Mutating an antibody Fv against a bacterial aldo/keto reductase

The target was a bacterial aldo/keto reductase, or possibly one domain of it. The site was a mostly helical surface with adjoining loops, where acidic residues, glutamines and arginines surrounded small hydrophobic patches.

Target sequence: MRSYFIPIFGYLIARRIDSLQPPYSLFWRQVEQDAMPFCVEQNISIIAYSSLAQGLLTGKFGPEHKFQEGDHRSKNKLFNGDNYQRAQQALAQLRPIADRHQCTLAQLSLAWLMSQPQTNAIAGFRNSAQAIDNAQAVEVKLSADELQDIDQIGRLVTDHLDDNPVMWDL

Starting Fv: VH: EVQLQQSGTVLARPGASVKMSCKASGYPFAVYDMHWVKQRPGQGLEWIGTIHPYNGLASYNQKFKGKAKLTAVTSASTAYMEVSSLTNEDSAVYYCTRQDRFGRPYLGYWGQGTSVTVSS VL: DVLMTQTPLSLPVSLGDQASISCRSSQSLLLLDGSLFLEWYLQKPGQSPKLLIYKVSNRFSGVPDRFSGSGSGTDFTLKISRVEAEDLGVYYCFQSFRRATFGGGTKLEIK

Predicted complex (target, then binder):
Amino acid sequence: MRSYFIPIFGYLIARRIDSLQPPYSLFWRQVEQDAMPFCVEQNISIIAYSSLAQGLLTGKFGPEHKFQEGDHRSKNKLFNGDNYQRAQQALAQLRPIADRHQCTLAQLSLAWLMSQPQTNAIAGFRNSAQAIDNAQAVEVKLSADELQDIDQIGRLVTDHLDDNPVMWDL
Amino acid sequence: EVQLQQSGTVLARPGASVKMSCKASGYPFAVYDMHWVKQRPGQGLEWIGTIHPYNGLASYNQKFKGKAKLTAVTSASTAYMEVSSLTNEDSAVYYCTRQDRFGRPYLGYWGQGTSVTVSS
Amino acid sequence: DVLMTQTPLSLPVSLGDQASISCRSSQSLLLLDGSLFLEWYLQKPGQSPKLLIYKVSNRFSGVPDRFSGSGSGTDFTLKISRVEAEDLGVYYCFQSFRRATFGGGTKLEIK
């Protein structure tokens, strides 16, 4: 059994552990450009981190929400300026779909994410609350039309992001 | 390089079904949605539907629901379309085309087309 | 569903002329910036369609700068500043925002 790191598409991959752990969510999709095609070809799992965009995809932050001084989200590209406003507009368009399924925005977003190639959000690494949300999201059954609608709503945000796979301004 | 190779010309009788193929190469097939487009002789392009190969889900132009069936076999890197209950109105060239790059959903790669002729 | 209406249906020109093709959608393609999903394709005789313009105004790689796209909301235009023989064919606008739709086509032909 061999282990080594290889740098690919701005990520490090350990050859022995068959997975990549990029930031990946409905609002952050740069992994899809180069890394995801590679992972599919090599049968490498994508284990999404920041799968709820640091809480943004839960809908708990409103358009006028002010983050406390020192909050790490102030350095996250999604929480600043026009990106944040686009995210709020996208969330408003997602809510009717979530309501139809009687699920939360978080569960809807995770269900969409888990429908993506090689992507596993249930193996989340950060806490037990996220693991419980991931497990409940498996029960949300989205139609092809709903997946397309959710995808296009997410693009209201992602089409305005840069191509840099780093989601932080550090 | 990305290539989409479609199955050959079909001559069919009214009422029959035809199943045509689109074999993809040069990219990881499951990652990209495949669209199907109809063009009758001397007429414009008409979108039929889209299949997402990874999960096998398809969405359709309402006009083609029940008429066209989209499937994909990921292990063979091949998308299929079956057109049923053929009439003269189904005589057309049928294209497969790959939706390119997430975030920029444009149809950058096209197959050569499959010609279907339905004769009485 | 979004309907895409192109005018004119046929556009006869002389080589070197400017050509202008209009595309109108039945509903706004602008949710936040609705032009994200409006494209133009050219189909030359006997060939598969080829992408010219995406996101309203961006030329695809290898497309000459005599092609330009513009518009917003429901009204979009493709312009060819100086028509050349290789530009002949049928031009289609395309939206993929909701349940993808082609326009009816505009045939560019030499008079």

All structures and binding effects here are computed predictions, not measurements. Numbering is sequential along each chain, and antibody residues are labelled heavy or light. Each mutant was made from, and compared with, the best design so far, called the reference.

The first mutant combined heavy proline 105 to alanine with light leucine 31 to asparagine. The takeaway was that predicted binding deteriorated sharply. Light Leu31 had rested against target Leu156, while heavy Pro105 only grazed target Arg155. The mutant could not be placed reliably, so lost hydrophobic contact and a loosened heavy CDR3 were both plausible causes.

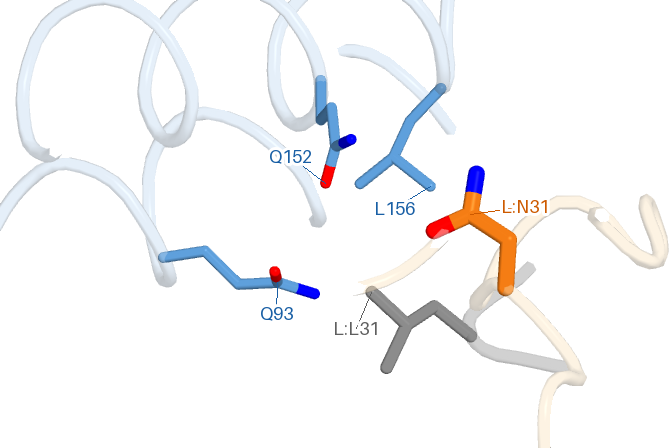
Light leucine 31 to asparagine near target Gln93, Gln152 and Leu156, with the old side chain gray, the new one orange and the target residues blue. In every panel, a dashed line is a polar contact in that particular model; some don't hold up in repeat predictions, and the text doesn't count them.

What light lysine 55 to methionine produced was far weaker predicted binding. The lysine had only brushed target Asp159, and no dependable complex emerged without it. Its positive charge may have mattered more than so slight a contact suggested.

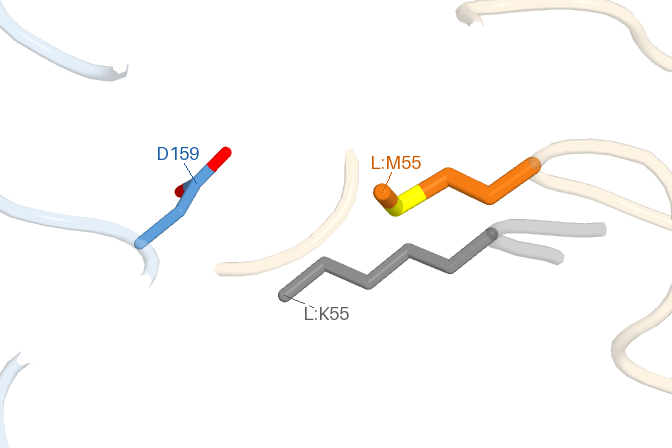
Light lysine 55 to methionine beside target Asp159.

After light leucine 31 to histidine and light arginine 99 to tyrosine, the computed affinity was much lower. Light Arg99 had formed salt bridges with target Asp145 and Asp149, which tyrosine cannot do, and histidine was a more polar partner for target Leu156. The binding mode was uncertain, and either mutation could have been responsible.

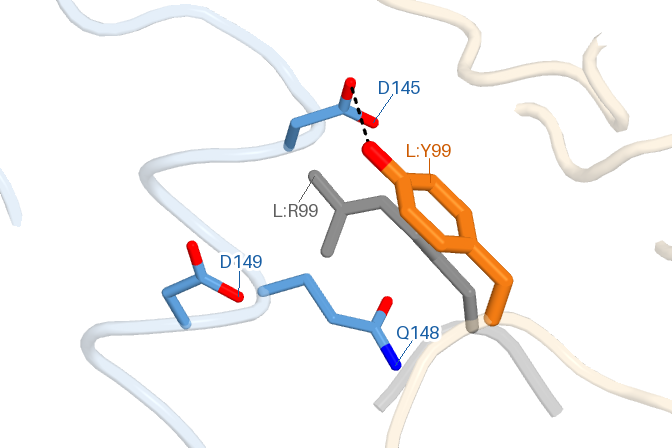
Light arginine 99 to tyrosine with target Asp145, Gln148 and Asp149.

Heavy phenylalanine 102 to leucine with light arginine 99 to glycine rendered the modelled Fv less sticky toward the target. The pair removed an aromatic ring from target Arg29 and Glu32, along with the charge facing target Asp145 and Asp149. The new residues could not be located with confidence.

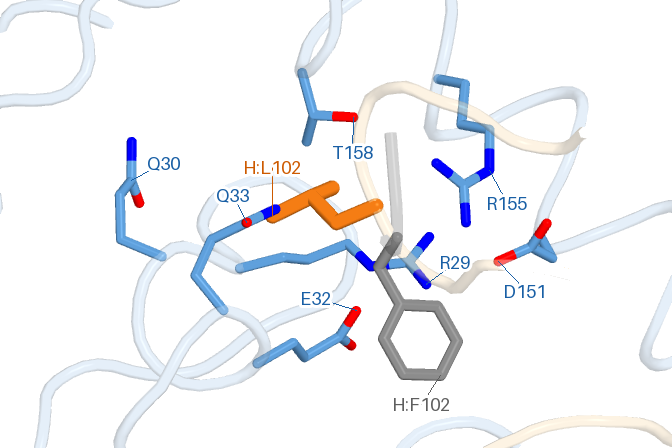
Heavy phenylalanine 102 to leucine near target Arg29, Glu32 and Gln33.

With heavy valine 31 changed to proline, the Fv was expected to bind far less strongly. The valine had sat against target Met36 and Val40, a good hydrophobic match. Proline may have distorted heavy CDR1, although there was no trustworthy structure to show it.

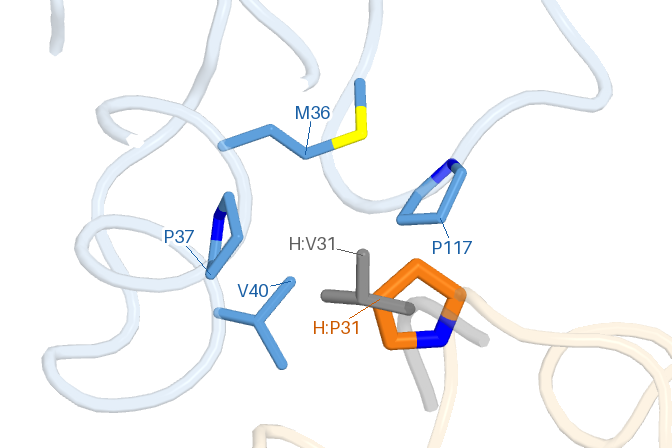
Heavy valine 31 to proline near target Met36, Pro37 and Val40.

Next came heavy histidine 52 to isoleucine with heavy phenylalanine 102 to tyrosine; the Fv was now predicted to bind more readily. Heavy residue 52 shifted from target Pro117 to Ala144, a suitable partner for an aliphatic side chain. Heavy Tyr102 kept target Arg29 and Glu32 and also reached Gln30 and Gln33, polar surroundings that probably suited it. Light Phe37 gained contact with target Gln152, while light Phe97 lost its backbone hydrogen bond there. Neither mutation could be credited alone, and both entered the reference.

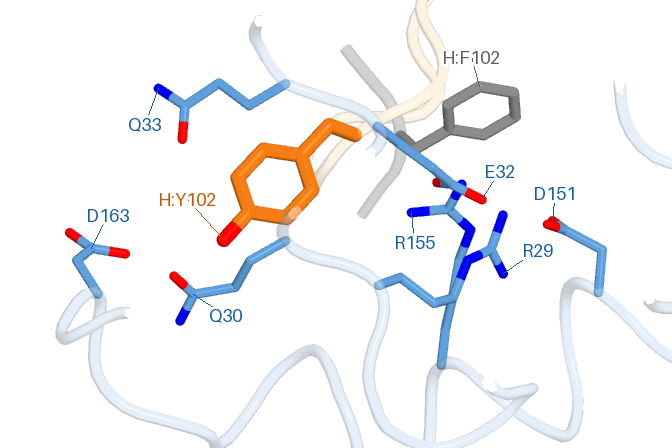
Heavy phenylalanine 102 to tyrosine among target Arg29, Gln30, Glu32 and Gln33.

For heavy arginine 101 to serine with heavy proline 105 to leucine, the upshot was a steep fall in predicted binding. Despite lying near target Arg29, heavy Arg101 had made a salt bridge to target Glu32, lain against Met36 and Pro117, and hydrogen-bonded to Gln116. Heavy Pro105 had leaned on target Arg155. No clear binding mode remained, and serine was presumably too short to substitute.

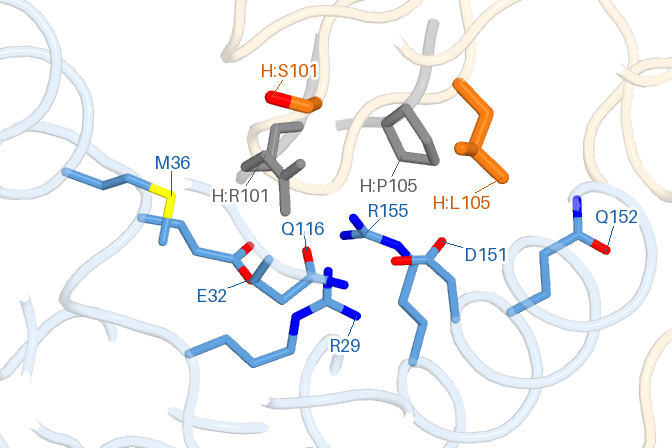
Heavy arginine 101 to serine and heavy proline 105 to leucine with target Glu32, Met36, Gln116 and Arg155.

Light serine 96 to asparagine and light arginine 98 to isoleucine together produced much weaker computed binding. The serine's backbone had hydrogen-bonded to target Gln152, and the arginine had paired with target Asp149. The mutant's position was unresolved, but added bulk may have disturbed light CDR3, and isoleucine offered little to an acidic patch.

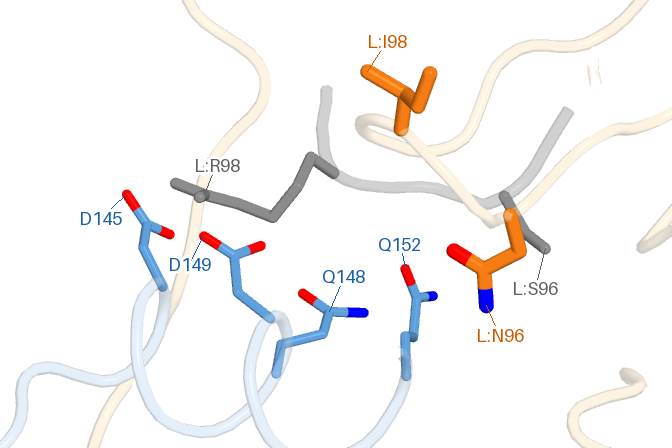
Light arginine 98 to isoleucine and light serine 96 to asparagine near target Asp145, Asp149 and Gln152.

After heavy arginine 101 to tryptophan, predicted affinity was far lower. The model found no convincing arrangement, and here the loss belonged to one position. A rigid, neutral ring apparently could not replace a flexible, charged chain reaching both target Glu32 and Gln116.

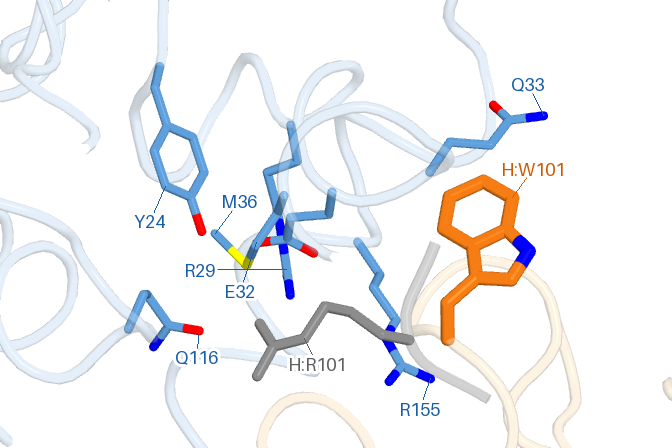
Heavy arginine 101 to tryptophan near target Arg29, Glu32, Met36 and Gln116.

Heavy asparagine 55 to glutamine made the modelled Fv stickier toward the target. The asparagine had scarcely reached target Leu147, whereas glutamine, one methylene longer, lay against target Ser115 and hydrogen-bonded to its backbone. That reach probably explained the gain. Heavy Ile52 also picked up target Leu147 and light Phe37 met target Arg155, although light Arg98 lost its salt bridge to target Asp149. This mutant became the reference.

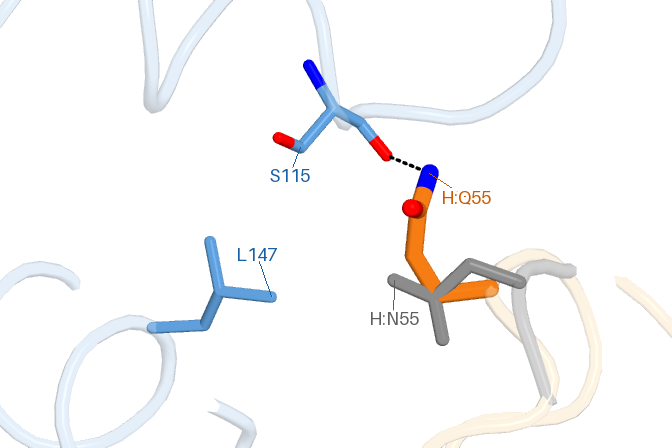
Heavy asparagine 55 to glutamine with target Ser115 and Leu147.

With light arginine 98 changed to lysine, the Fv was expected to bind less strongly. The charge survived, but the backbone hydrogen bond to target Gln152 gave way to a glancing contact. Light Phe97 bonded to that glutamine instead and heavy Val31 gained target Pro37, so the contacts did not fully explain the decline.

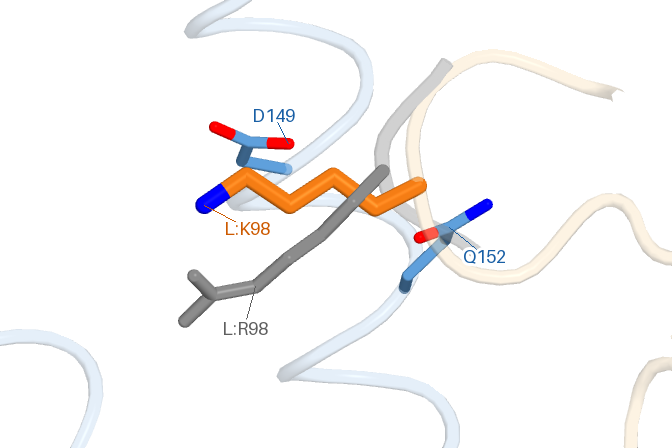
Light arginine 98 to lysine near target Asp149 and Gln152.

Next came heavy threonine 50 to alanine; the Fv was now predicted to bind far less readily. The threonine had only skimmed target Gln148, and the mutant gave no reliable complex. So little contact did not account for the loss, though the threonine may have supported neighbouring loops.

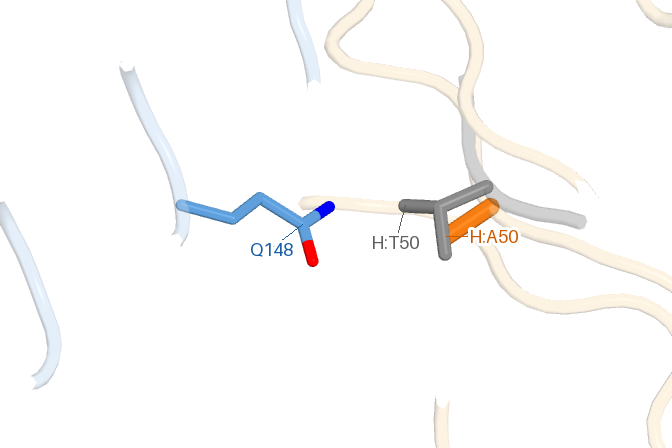
Heavy threonine 50 to alanine beside target Gln148.

The takeaway for heavy tyrosine 54 to valine with heavy tyrosine 102 to leucine was that computed binding deteriorated badly. Valine kept target Pro117 but lost Gln116 and the hydrogen bond to the Gln118 backbone. Leucine kept target Glu32 and Gln33 but lost Arg29 and Gln30. Light Phe37 also left target Arg155. A restored salt bridge from light Arg98 to target Asp149 evidently did not compensate.

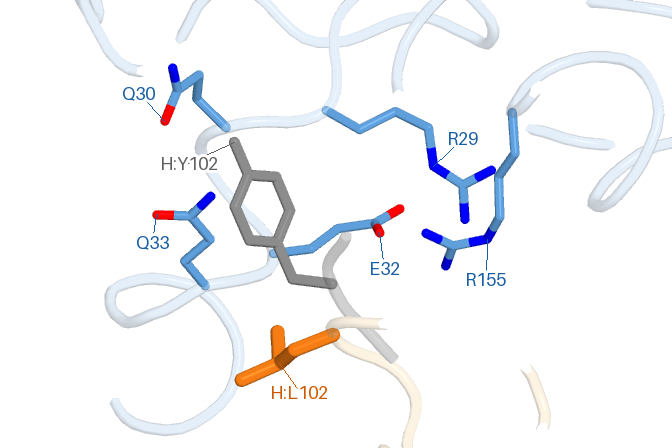
Heavy tyrosine 102 to leucine among target Arg29, Gln30, Glu32 and Gln33.

What heavy isoleucine 52 to asparagine and heavy tyrosine 102 to proline produced was far weaker predicted binding. A polar amide replaced the hydrophobic partner of target Ala144 and Leu147, and the ring covering target Arg29, Gln30, Glu32 and Gln33 disappeared. Proline may also have bent the loop, but the geometry was too uncertain to tell.

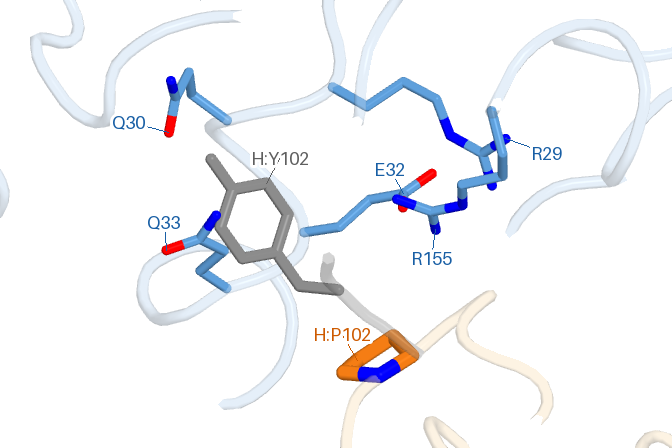
Heavy tyrosine 102 to proline near target Arg29, Gln30, Glu32 and Gln33.

After heavy aspartate 33 to asparagine and light arginine 98 to glycine, the predicted affinity was higher. Heavy Asn33 hydrogen-bonded to target Gln148, which the aspartate had hardly reached, and light Gly98 preserved the backbone bond to target Gln152. Heavy Val31 gained target Pro37, the heavy Tyr102 backbone bonded to target Glu32, and heavy Arg104 bonded to the backbone of target Gln33. Light Arg99 lost its salt bridge to target Asp145. Removing negative charge near an acidic surface may have helped, as may glycine's flexibility, but the effects could not be separated. Both mutations were carried forward.

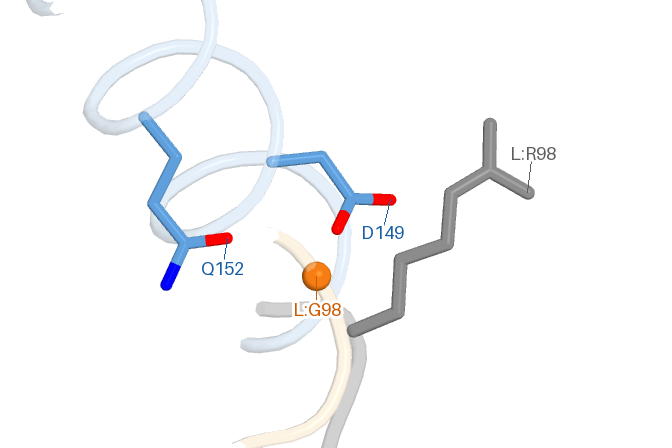
Light arginine 98 to glycine near target Asp149 and Gln152.

Heavy tyrosine 54 to alanine with light phenylalanine 37 to tyrosine left the modelled Fv about as sticky as before. Alanine retained only Pro117 of the target loop, while light Tyr37 traded packing against target Arg155 and Leu156 for a hydrogen bond to Asp159. Target Gln148 exchanged heavy Asn33 and Gln99 for heavy Thr50 and Ser59. Heavy Arg101 gained target Pro117, and heavy Asp100 lost its backbone bond to target Arg155. Gains and losses seemed to cancel, and the reference stayed unchanged.

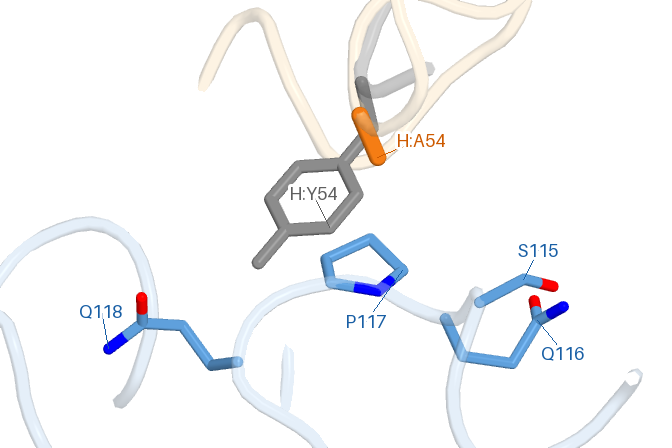
Heavy tyrosine 54 to alanine beside target Ser115, Gln116, Pro117 and Gln118.

With heavy arginine 101 changed to glutamate and heavy arginine 104 to threonine, the Fv was expected to bind much less strongly. These arginines had formed salt bridges with target Glu32 and Asp34, respectively. No credible complex emerged, plausibly because attraction had been removed and, near target Glu32, turned into repulsion.

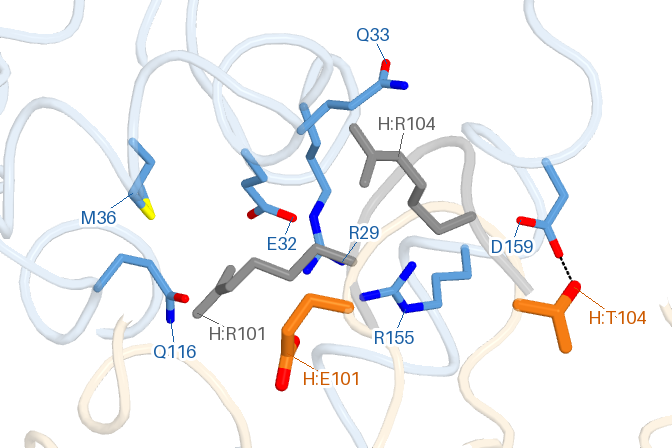
Heavy arginine 101 to glutamate and heavy arginine 104 to threonine near target Arg29, Glu32, Gln33 and Gln116.

The best design carried heavy Asn33, Ile52, Gln55 and Tyr102 with light Gly98. It was predicted to bind far better than the starting Fv, and its interface was modelled with confidence.

Final Fv: VH: EVQLQQSGTVLARPGASVKMSCKASGYPFAVYNMHWVKQRPGQGLEWIGTIIPYQGLASYNQKFKGKAKLTAVTSASTAYMEVSSLTNEDSAVYYCTRQDRYGRPYLGYWGQGTSVTVSS VL: DVLMTQTPLSLPVSLGDQASISCRSSQSLLLLDGSLFLEWYLQKPGQSPKLLIYKVSNRFSGVPDRFSGSGSGTDFTLKISRVEAEDLGVYYCFQSFGRATFGGGTKLEIK

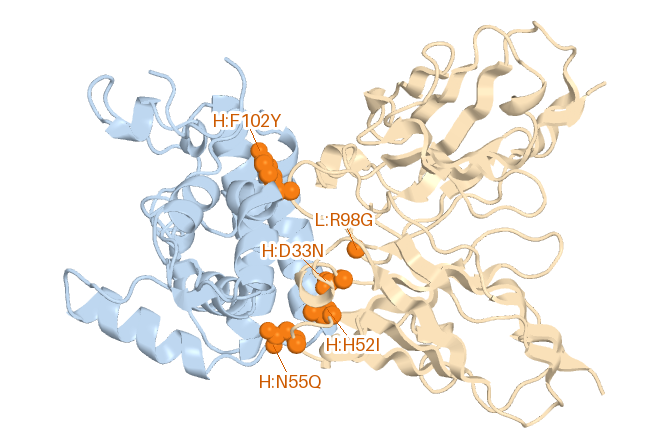
The whole final complex, with the target pale blue, the Fv pale orange and the side chains that differ from the start as orange spheres.

Overall, the predictions favored a positively charged heavy CDR3 facing target Glu32 and Asp34, with arginine at heavy 101 and, less certainly, at 104. Beside it they favored tyrosine at heavy 102, though that position was only tested in pairs. The hydrophobic patches suited valine at heavy 31, against target Met36 and Val40, and isoleucine at heavy 52, against target Ala144 and Leu147. Neutral amides at heavy 55 and 33 supplied hydrogen bonds to target Ser115 and Gln148. Light CDR3 held target Gln152 through its backbone and needed no charge at light 98.

The predictions argued against proline at heavy 31 and against replacing heavy Arg101, heavy Thr50 or light Lys55, even though the latter two had looked peripheral. Every pair that removed the aromatic ring at heavy 102, or altered light Leu31, light Arg99 or heavy Pro105, also lost predicted affinity, so those features were safer kept.